The binder covered a surface of the target made mostly of helices, with loop segments at its edges. Exposed hydrophobic side chains, several of them aromatic, lay among lysines, arginines and acidic residues, so the surface offered both greasy patches and charged partners. The target was a GntR family transcriptional regulator from Bacillota, a member of a well-known family of DNA-binding proteins. The chain used may be only one domain of it.

Target sequence: MKGSDDLAWEFSNEKPIYVQVSDQIVSGILTGSFKMGEKLPSVREFAVIAAVNPNTIQKALSELESVGLIETQRNTGKYVTQEGSIIEMARKKRGEFLAVEFLRSMAALGYTNDQTIRLLEEAKNGEVMTDERSDA

The starting design was a minibinder of 76 residues, with two long helices following a short loop.

Starting design: SDFYLDFYLFLYFLGMMREIRRFLRRNGADNGGEPSPEDRREIRRIKRKYYRKARRFKEEYLEYEREQDRRRRRRQ

Predicted starting complex, target first:
Amino acid sequence: MKGSDDLAWEFSNEKPIYVQVSDQIVSGILTGSFKMGEKLPSVREFAVIAAVNPNTIQKALSELESVGLIETQRNTGKYVTQEGSIIEMARKKRGEFLAVEFLRSMAALGYTNDQTIRLLEEAKNGEVMTDERSDA
Amino acid sequence: SDFYLDFYLFLYFLGMMREIRRFLRRNGADNGGEPSPEDRREIRRIKRKYYRKARRFKEEYLEYEREQDRRRRRRQ
């Protein structure tokens, strides 16, 4: 059974479902929920988890294989790549994009970069009233 | 607004670089050797392959957004 803290598959109407499925799997790889070299859930298992058509899962996995995050082993299934450098570069880029987006959001609220950094330091040294941030 | 799109385009770039690097290692033209004309042709093939993959992804992504716009207008 997947744990309730692992059940974070939410989809919007703003992006193709297969892209959002891909993003959930990428997030699992980059955070380590799917470990380097680990066998991934099957297409059927992913379809149940995500509540989507198996063809959507197949398309998402095919995209991730073509970029090198996933590898197929003949007759056994699909696995997270063993090339840690690919995962590390993707994780760094994901983090860079998230940081830029956060800075833009804070600037829209009127924060300077220095003020935003100070706020982040306060959050690091003590929780700023959020239990949802414990899901790492 | 689309760091989803930009992120996945970056992933295609990583895939391309990985395949080129693997090809060059297999052929002994890794860091110091000049690629042969055959090697240059294969590198161009790899680049074109990943460009097509990235372009197809981008086109599908953007077409989805346009179709959602059209559906919203028709419902009004």

All structures and binding outcomes described here were produced by a structure prediction model, and none was measured in the laboratory.

In the starting model, binder helix 1 supplied most of the hydrophobic contact. F3, D6 and F7 lay against target F97, L11 and Y12 reached target V67, and L14 met target M89 and A90. Binder R18 and R22 both paired with target E83. From helix 2, binder F57, Y61 and Y64 covered target Y18, V19, K15 and P16, while binder E60 paired with target K59.

## Mutant 1: F3L with R22L

Two changes were made in helix 1 of the binder. F3 had packed on target F97 and L98 near the start of the helix, and R22 had formed a salt bridge with target E83 further along. Effect on affinity, F3L with R22L: none expected. The best design so far remained the starting design. L3 kept its contact with F97 and touched E101 instead of L98, whereas L22 made no lasting contact. Leucine is still hydrophobic, which may be why position 3 coped. As the changes came together, their separate effects are unknown.

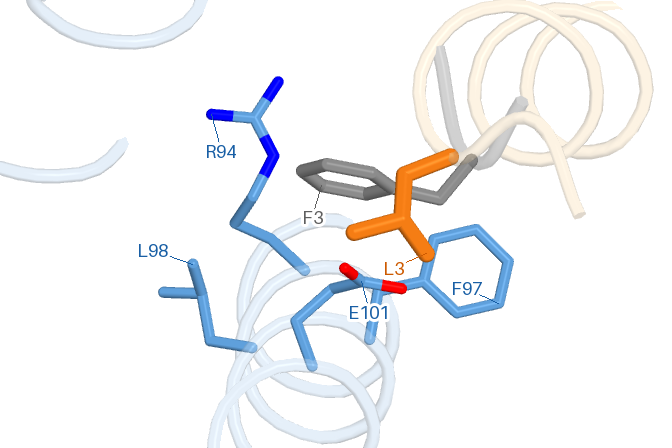
Close-up of F3L, with the old side chain in gray, the new one in orange and target residues R94, F97, L98 and E101 in blue. In every panel, a dashed line is a polar contact in that particular model; the text goes by what most predictions agree on, which may be fewer bonds.

## Mutant 2: S1M

This change lay in the loop before helix 1, where binder S1 had no steady contact with the target. Computed for S1M: unaltered binding to the target. The change was not carried forward. M1 lay against target R104, and binder R18 also came to touch target G68. A flexible chain end touching one charged residue probably adds little.

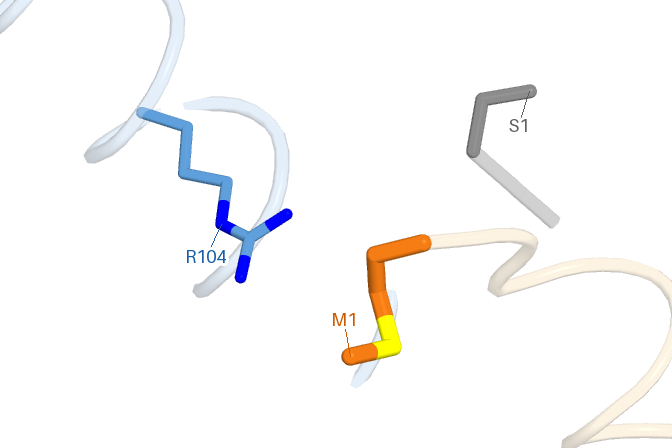
Close-up of S1M beside target residue R104.

## Mutant 3: R18F with D39Q

Binder R18, in helix 1, had packed on target E83 and I86 and formed a salt bridge with E83. Binder D39, in helix 2, had touched nothing on the target. After R18F with D39Q, the binder was predicted to bind tighter, and this mutant became the best design so far. F18 packed on target E83, S85, I86 and M89, while Q39 still made no contact. The salt bridge between binder R22 and target E83 was also lost. The likely reason is that an aromatic ring suited the hydrophobic side chains of I86 and M89, although this mutant alone could not separate the two changes.

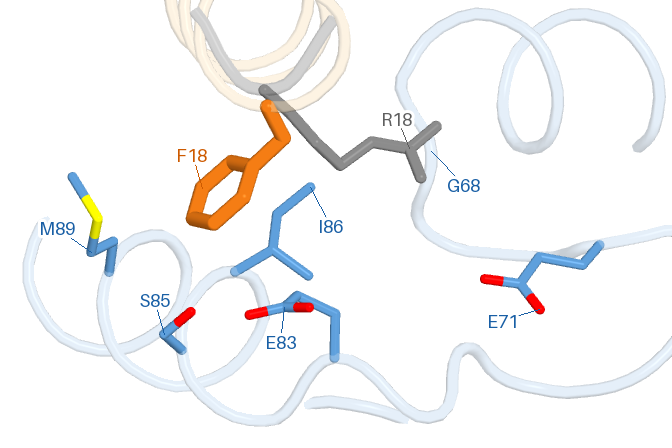
Close-up of R18F, with target residues G68, E71, E83, S85, I86 and M89.

## Mutant 4: F18R

This change restored arginine at position 18 while keeping Q39. F18 had packed on target E83, S85, I86 and M89. Once F18R was introduced, the binder became a weaker binder by prediction, and F18 was retained. R18 formed salt bridges with target E71 and E83 and packed on G68, E83 and I86, but it no longer touched M89. Elsewhere, binder E65 lost its salt bridge with target K15. The new charge pairs apparently did not make up for the lost hydrophobic contact. With position 39 unchanged, the result tied at least part of the previous gain to F18.

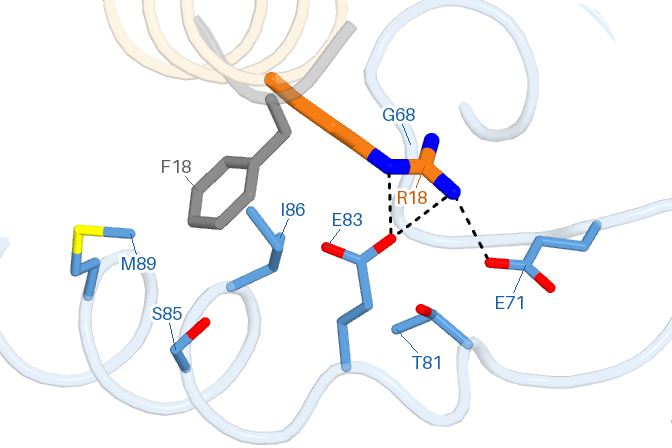
Close-up of F18R, with target residues G68, E71, T81, E83, S85, I86 and M89.

## Mutant 5: D6N

Binder D6, in the first turns of helix 1, had packed on target F97. Effect on affinity, D6N: predicted to be beneficial. The change was carried forward into the best design so far. N6 kept the contact with F97, and the neighboring binder Y4 gained one with target Q20. Asparagine is close to aspartate in size but carries no charge, and a neutral group may sit more easily against an aromatic ring.

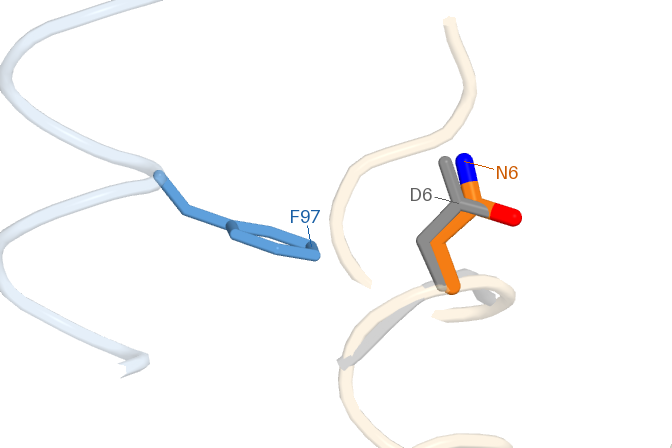
Close-up of D6N against target residue F97.

## Mutant 6: L11F

Binder L11, in the middle of helix 1, had packed on target V67 and L69. Computed for L11F: much weaker binding to the target. L11 was therefore kept. F11 touched more of the target than leucine had, adding V26 and A90 to V67 and L69. Meanwhile, binder D2 lost its salt bridge with target K15, and N6 lost its contact with F97. The larger ring may have been too bulky for this position, though the contacts at residue 11 do not themselves explain so large a loss.

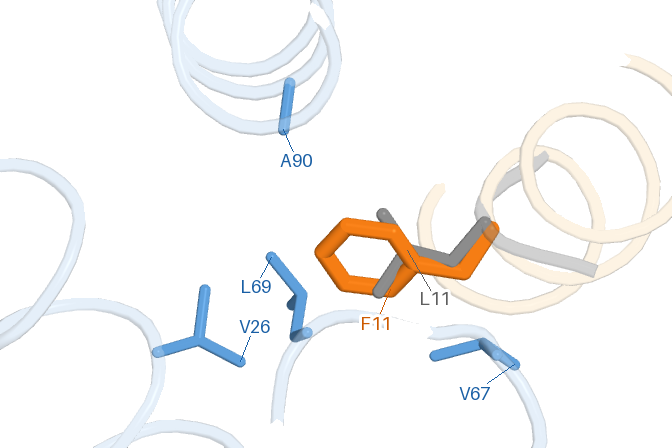
Close-up of L11F, with target residues V26, V67, L69 and A90.

## Mutant 7: F18D

Position 18 of helix 1 was changed again, this time to an acid. F18 had packed on target E83, S85, I86 and M89. After F18D, the binder was predicted to bind far more loosely, and the change was dropped. D18 kept only its contact with I86 and lay close to E83, which carries the same negative charge. Loss of the ring together with repulsion between the two acids probably accounted for much of the effect. Salt bridges from binder D2 to target K15 and from binder R72 to target E14 also disappeared.

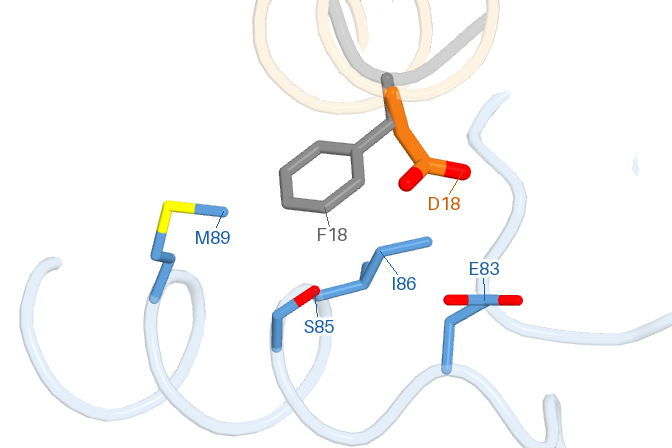
Close-up of F18D, with target residues E83, S85, I86 and M89.

## Mutant 8: F18R with Y64H

F18R was combined with a change late in helix 2. F18 had packed on target E83, S85, I86 and M89. Y64 had packed on target N13, E14, K15 and P16, with a hydrogen bond to the backbone of N13. Once F18R and Y64H were introduced, the binder became a much weaker binder in the prediction. Neither change was kept. R18 paired with target E71 and E83 but lost M89, and H64 touched only K15 and P16. Lost packing at both sites may have contributed, but this mutant could not divide the blame.

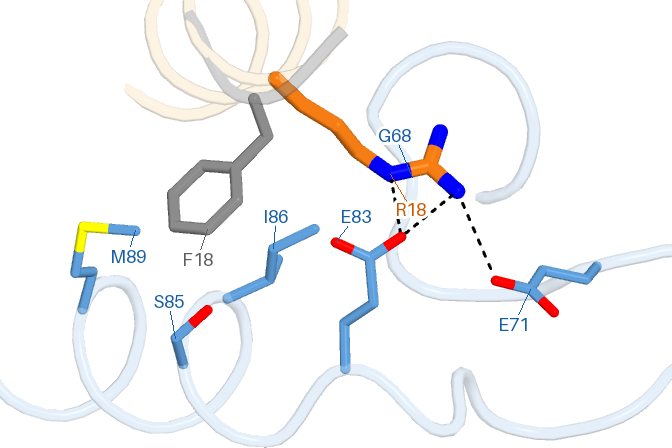
Close-up of F18R from the double mutant, with target residues G68, E71, E83, S85, I86 and M89.

## Mutant 9: F18R

Here F18R was made alone, in the design that already carried N6. The ring had packed on target E83, S85, I86 and M89. Effect on affinity, F18R: predicted to be strongly detrimental. The best design so far kept F18. R18 formed a salt bridge with E83 and packed on G68, E83 and I86, and binder R22 paired with both E71 and E83. Even so, contact with M89 was lost, as was the salt bridge between binder D2 and target K15. Again, added charge pairing seemingly failed to replace the hydrophobic packing of the ring.

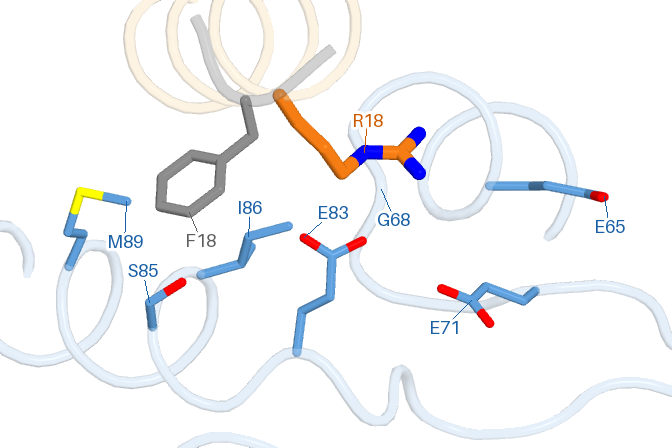
Close-up of F18R made alone, with target residues E65, G68, E71, E83, S85, I86 and M89.

## Mutant 10: E60Q

Binder E60, in helix 2, had formed a salt bridge with target K59 and a hydrogen bond with target Y18. Computed for E60Q: weaker binding to the target. The change was not adopted. Q60 was left with only slight contact with Y18 and K59, and a salt bridge between binder R56 and target E63 was lost nearby. Glutamine is similar in size to glutamate but uncharged, so the loss of attraction to the lysine is a likely cause.

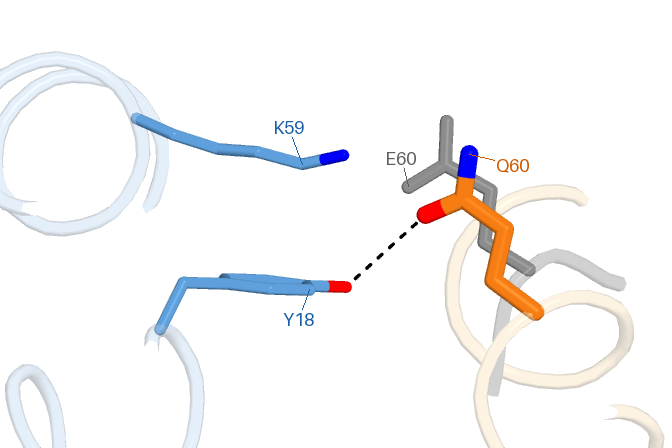
Close-up of E60Q beside target residues Y18 and K59.

## Mutant 11: Y8H

Binder Y8, in helix 1, had packed on target S22 and formed hydrogen bonds to the backbone of S22 and D23. After Y8H, the binder was predicted to bind tighter, and H8 joined the best design so far. H8 packed on target V19, S22 and D23 and hydrogen-bonded with D23 and E63. Binder Y12 lost its own hydrogen bond with E63, and binder R56 lost its salt bridge there. A smaller, polar ring may have suited this acidic spot better than tyrosine.

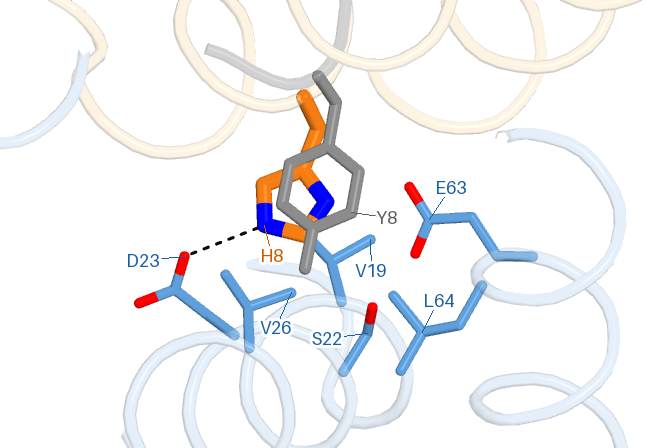
Close-up of Y8H, with target residues V19, S22, D23, V26, E63 and L64.

## Mutant 12: E63A

This change concerned the binder's own E63, in helix 2, not the target residue of the same number. It had made no steady contact with the target. Once E63A was introduced, the binder became neither a tighter nor a weaker binder by prediction, and the change was left out. A63 touched nothing either, although binder E60 gained a hydrogen bond with target Y18. A position away from the target would be expected to matter little.

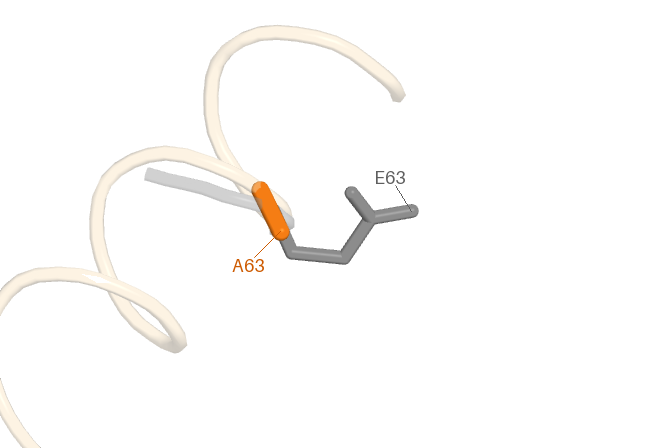
Close-up of E63A, where no target residue lies close enough to be drawn.

## Mutant 13: S1M

The loop change S1M was made again, now alongside F18, Q39, N6 and H8. S1 still had no steady contact with the target. Effect on affinity, S1M: none expected. The best design so far stayed as it was. M1 again lay against target R104, and binder E60 gained a hydrogen bond with target Y18. The contact at the chain end was probably too marginal to count in either background.

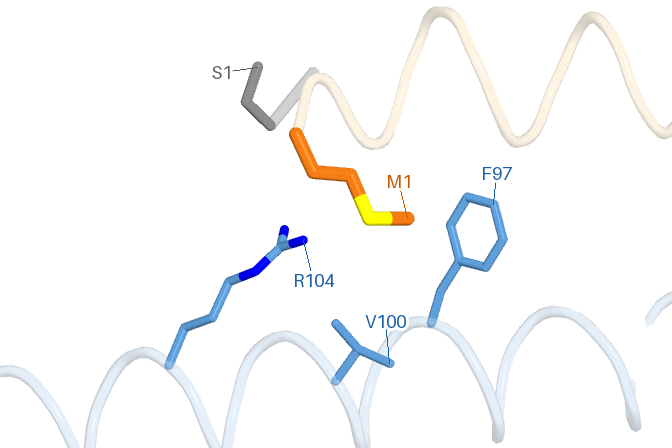
Close-up of S1M in the later design, with target residues F97, V100 and R104.

## Mutant 14: F7T

Binder F7, in helix 1, had packed on target V26, K93, R94 and F97. Computed for F7T: weaker binding to the target. F7 was kept. T7 touched only F97, and H8 beside it lost its contacts with S22 and D23. Hydrogen bonds gained by binder Y12 and Y50 did not offset this. Threonine is small and partly polar, so it probably could not fill the space left by the aromatic ring.

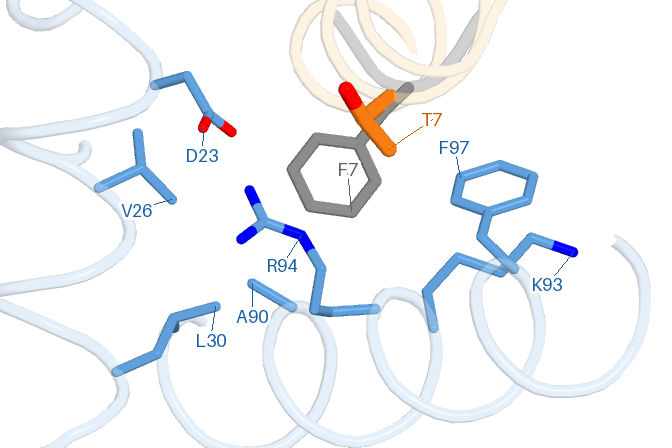
Close-up of F7T, with target residues D23, V26, L30, A90, K93, R94 and F97.

## Mutant 15: E65M

Binder E65, in helix 2, had formed a salt bridge with target K15. After E65M, the binder was predicted to bind as before, and E65 remained. M65 packed on K15 in place of the salt bridge, while binder Y64 lost its contact with target E14. Contact with the lysine's long side chain may have compensated for the missing charge pair.

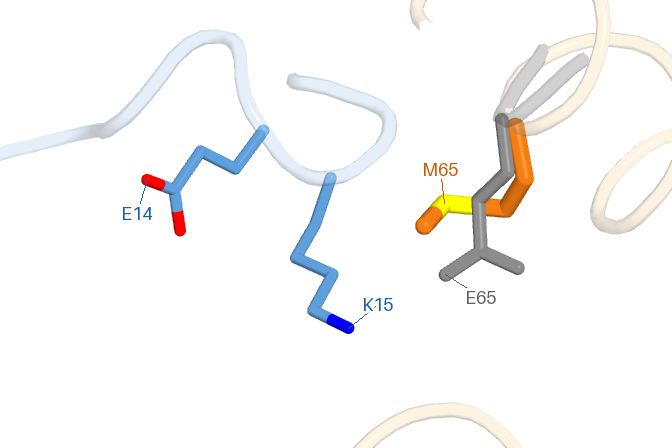
Close-up of E65M, with target residues E14 and K15.

## Mutant 16: L11F

L11F was repeated in the design that now carried H8. L11 had packed on target V67 and L69. Once L11F was introduced, the binder became a much weaker binder in the prediction, and leucine was kept. F11 reached V26 as well as V67 and L69, and binder Y12 and Y50 gained hydrogen bonds, while H8 lost the one with D23. The contacts again leave the size of the loss unexplained, though the bulk of the ring remains a possible cause.

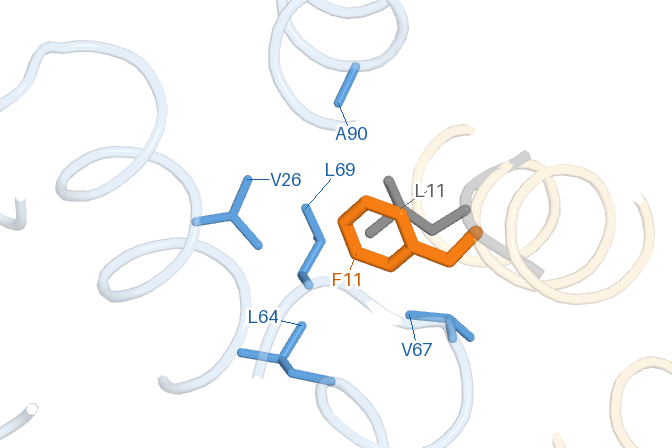
Close-up of L11F in the later design, with target residues V26, L64, V67, L69 and A90.

## Mutant 17: Y64V

Binder Y64, late in helix 2, had packed on target N13, E14, K15 and P16 and hydrogen-bonded to the backbone of N13. Effect on affinity, Y64V: predicted to be detrimental. Y64 was retained. V64 touched only P16. Binder Q68 took up a hydrogen bond to the backbone of N13, but this evidently did not restore what was lost. Valine is smaller and has no hydroxyl group, so it could neither cover the loop as broadly nor form the hydrogen bond.

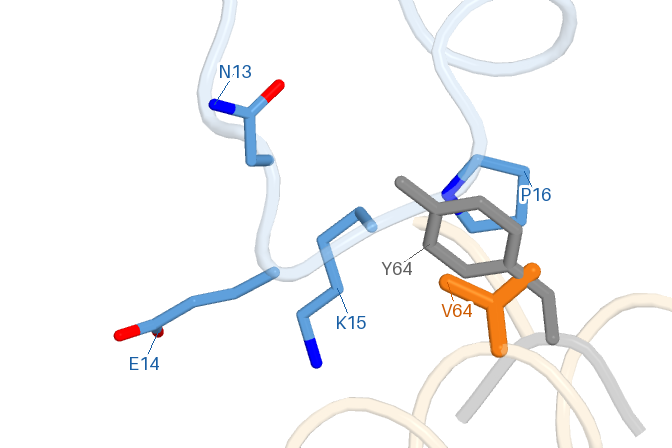
Close-up of Y64V, with target residues N13, E14, K15 and P16.

## The final design and what the target favored

The overall best design was the one reached with Y8H. It carried D6N, Y8H, R18F and D39Q, and was predicted to bind far more tightly than the starting design.

Final design: SDFYLNFHLFLYFLGMMFEIRRFLRRNGADNGGEPSPEQRREIRRIKRKYYRKARRFKEEYLEYEREQDRRRRRRQ

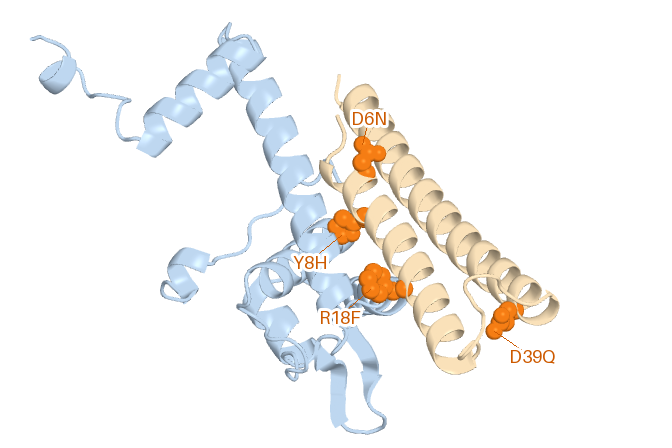
The whole final complex, with the target in pale blue, the binder in pale orange and the side chains that differ from the start as orange spheres.

The predictions favored a hydrophobic face on binder helix 1. Position 18 called for an aromatic ring against target I86 and M89: arginine was predicted to be worse even when it gained salt bridges, and aspartate, close to target E83, was far worse. Position 7 also favored a large aromatic side chain, and position 11 favored leucine over the bulkier phenylalanine. Position 3 appeared to accept leucine, but that was seen only together with R22L.

Polar groups mattered where they had suitable partners. Histidine at position 8 suited target D23 and E63, and uncharged asparagine was preferred to aspartate at position 6, beside target F97. On helix 2, position 60 favored a negative charge facing target K59, and position 64 favored tyrosine over valine at the N13 to P16 loop. Histidine at position 64 was tested only with F18R, so its own effect is unresolved.

Other positions were more tolerant. Binder E65 could become methionine, and S1 and binder E63 could change, without a predicted effect. The contribution of D39Q was never isolated. Overall, the predictions advise against placing acids near target E83, trading hydrophobic packing for salt bridges at position 18, or assuming that a larger side chain with more contacts will bind better.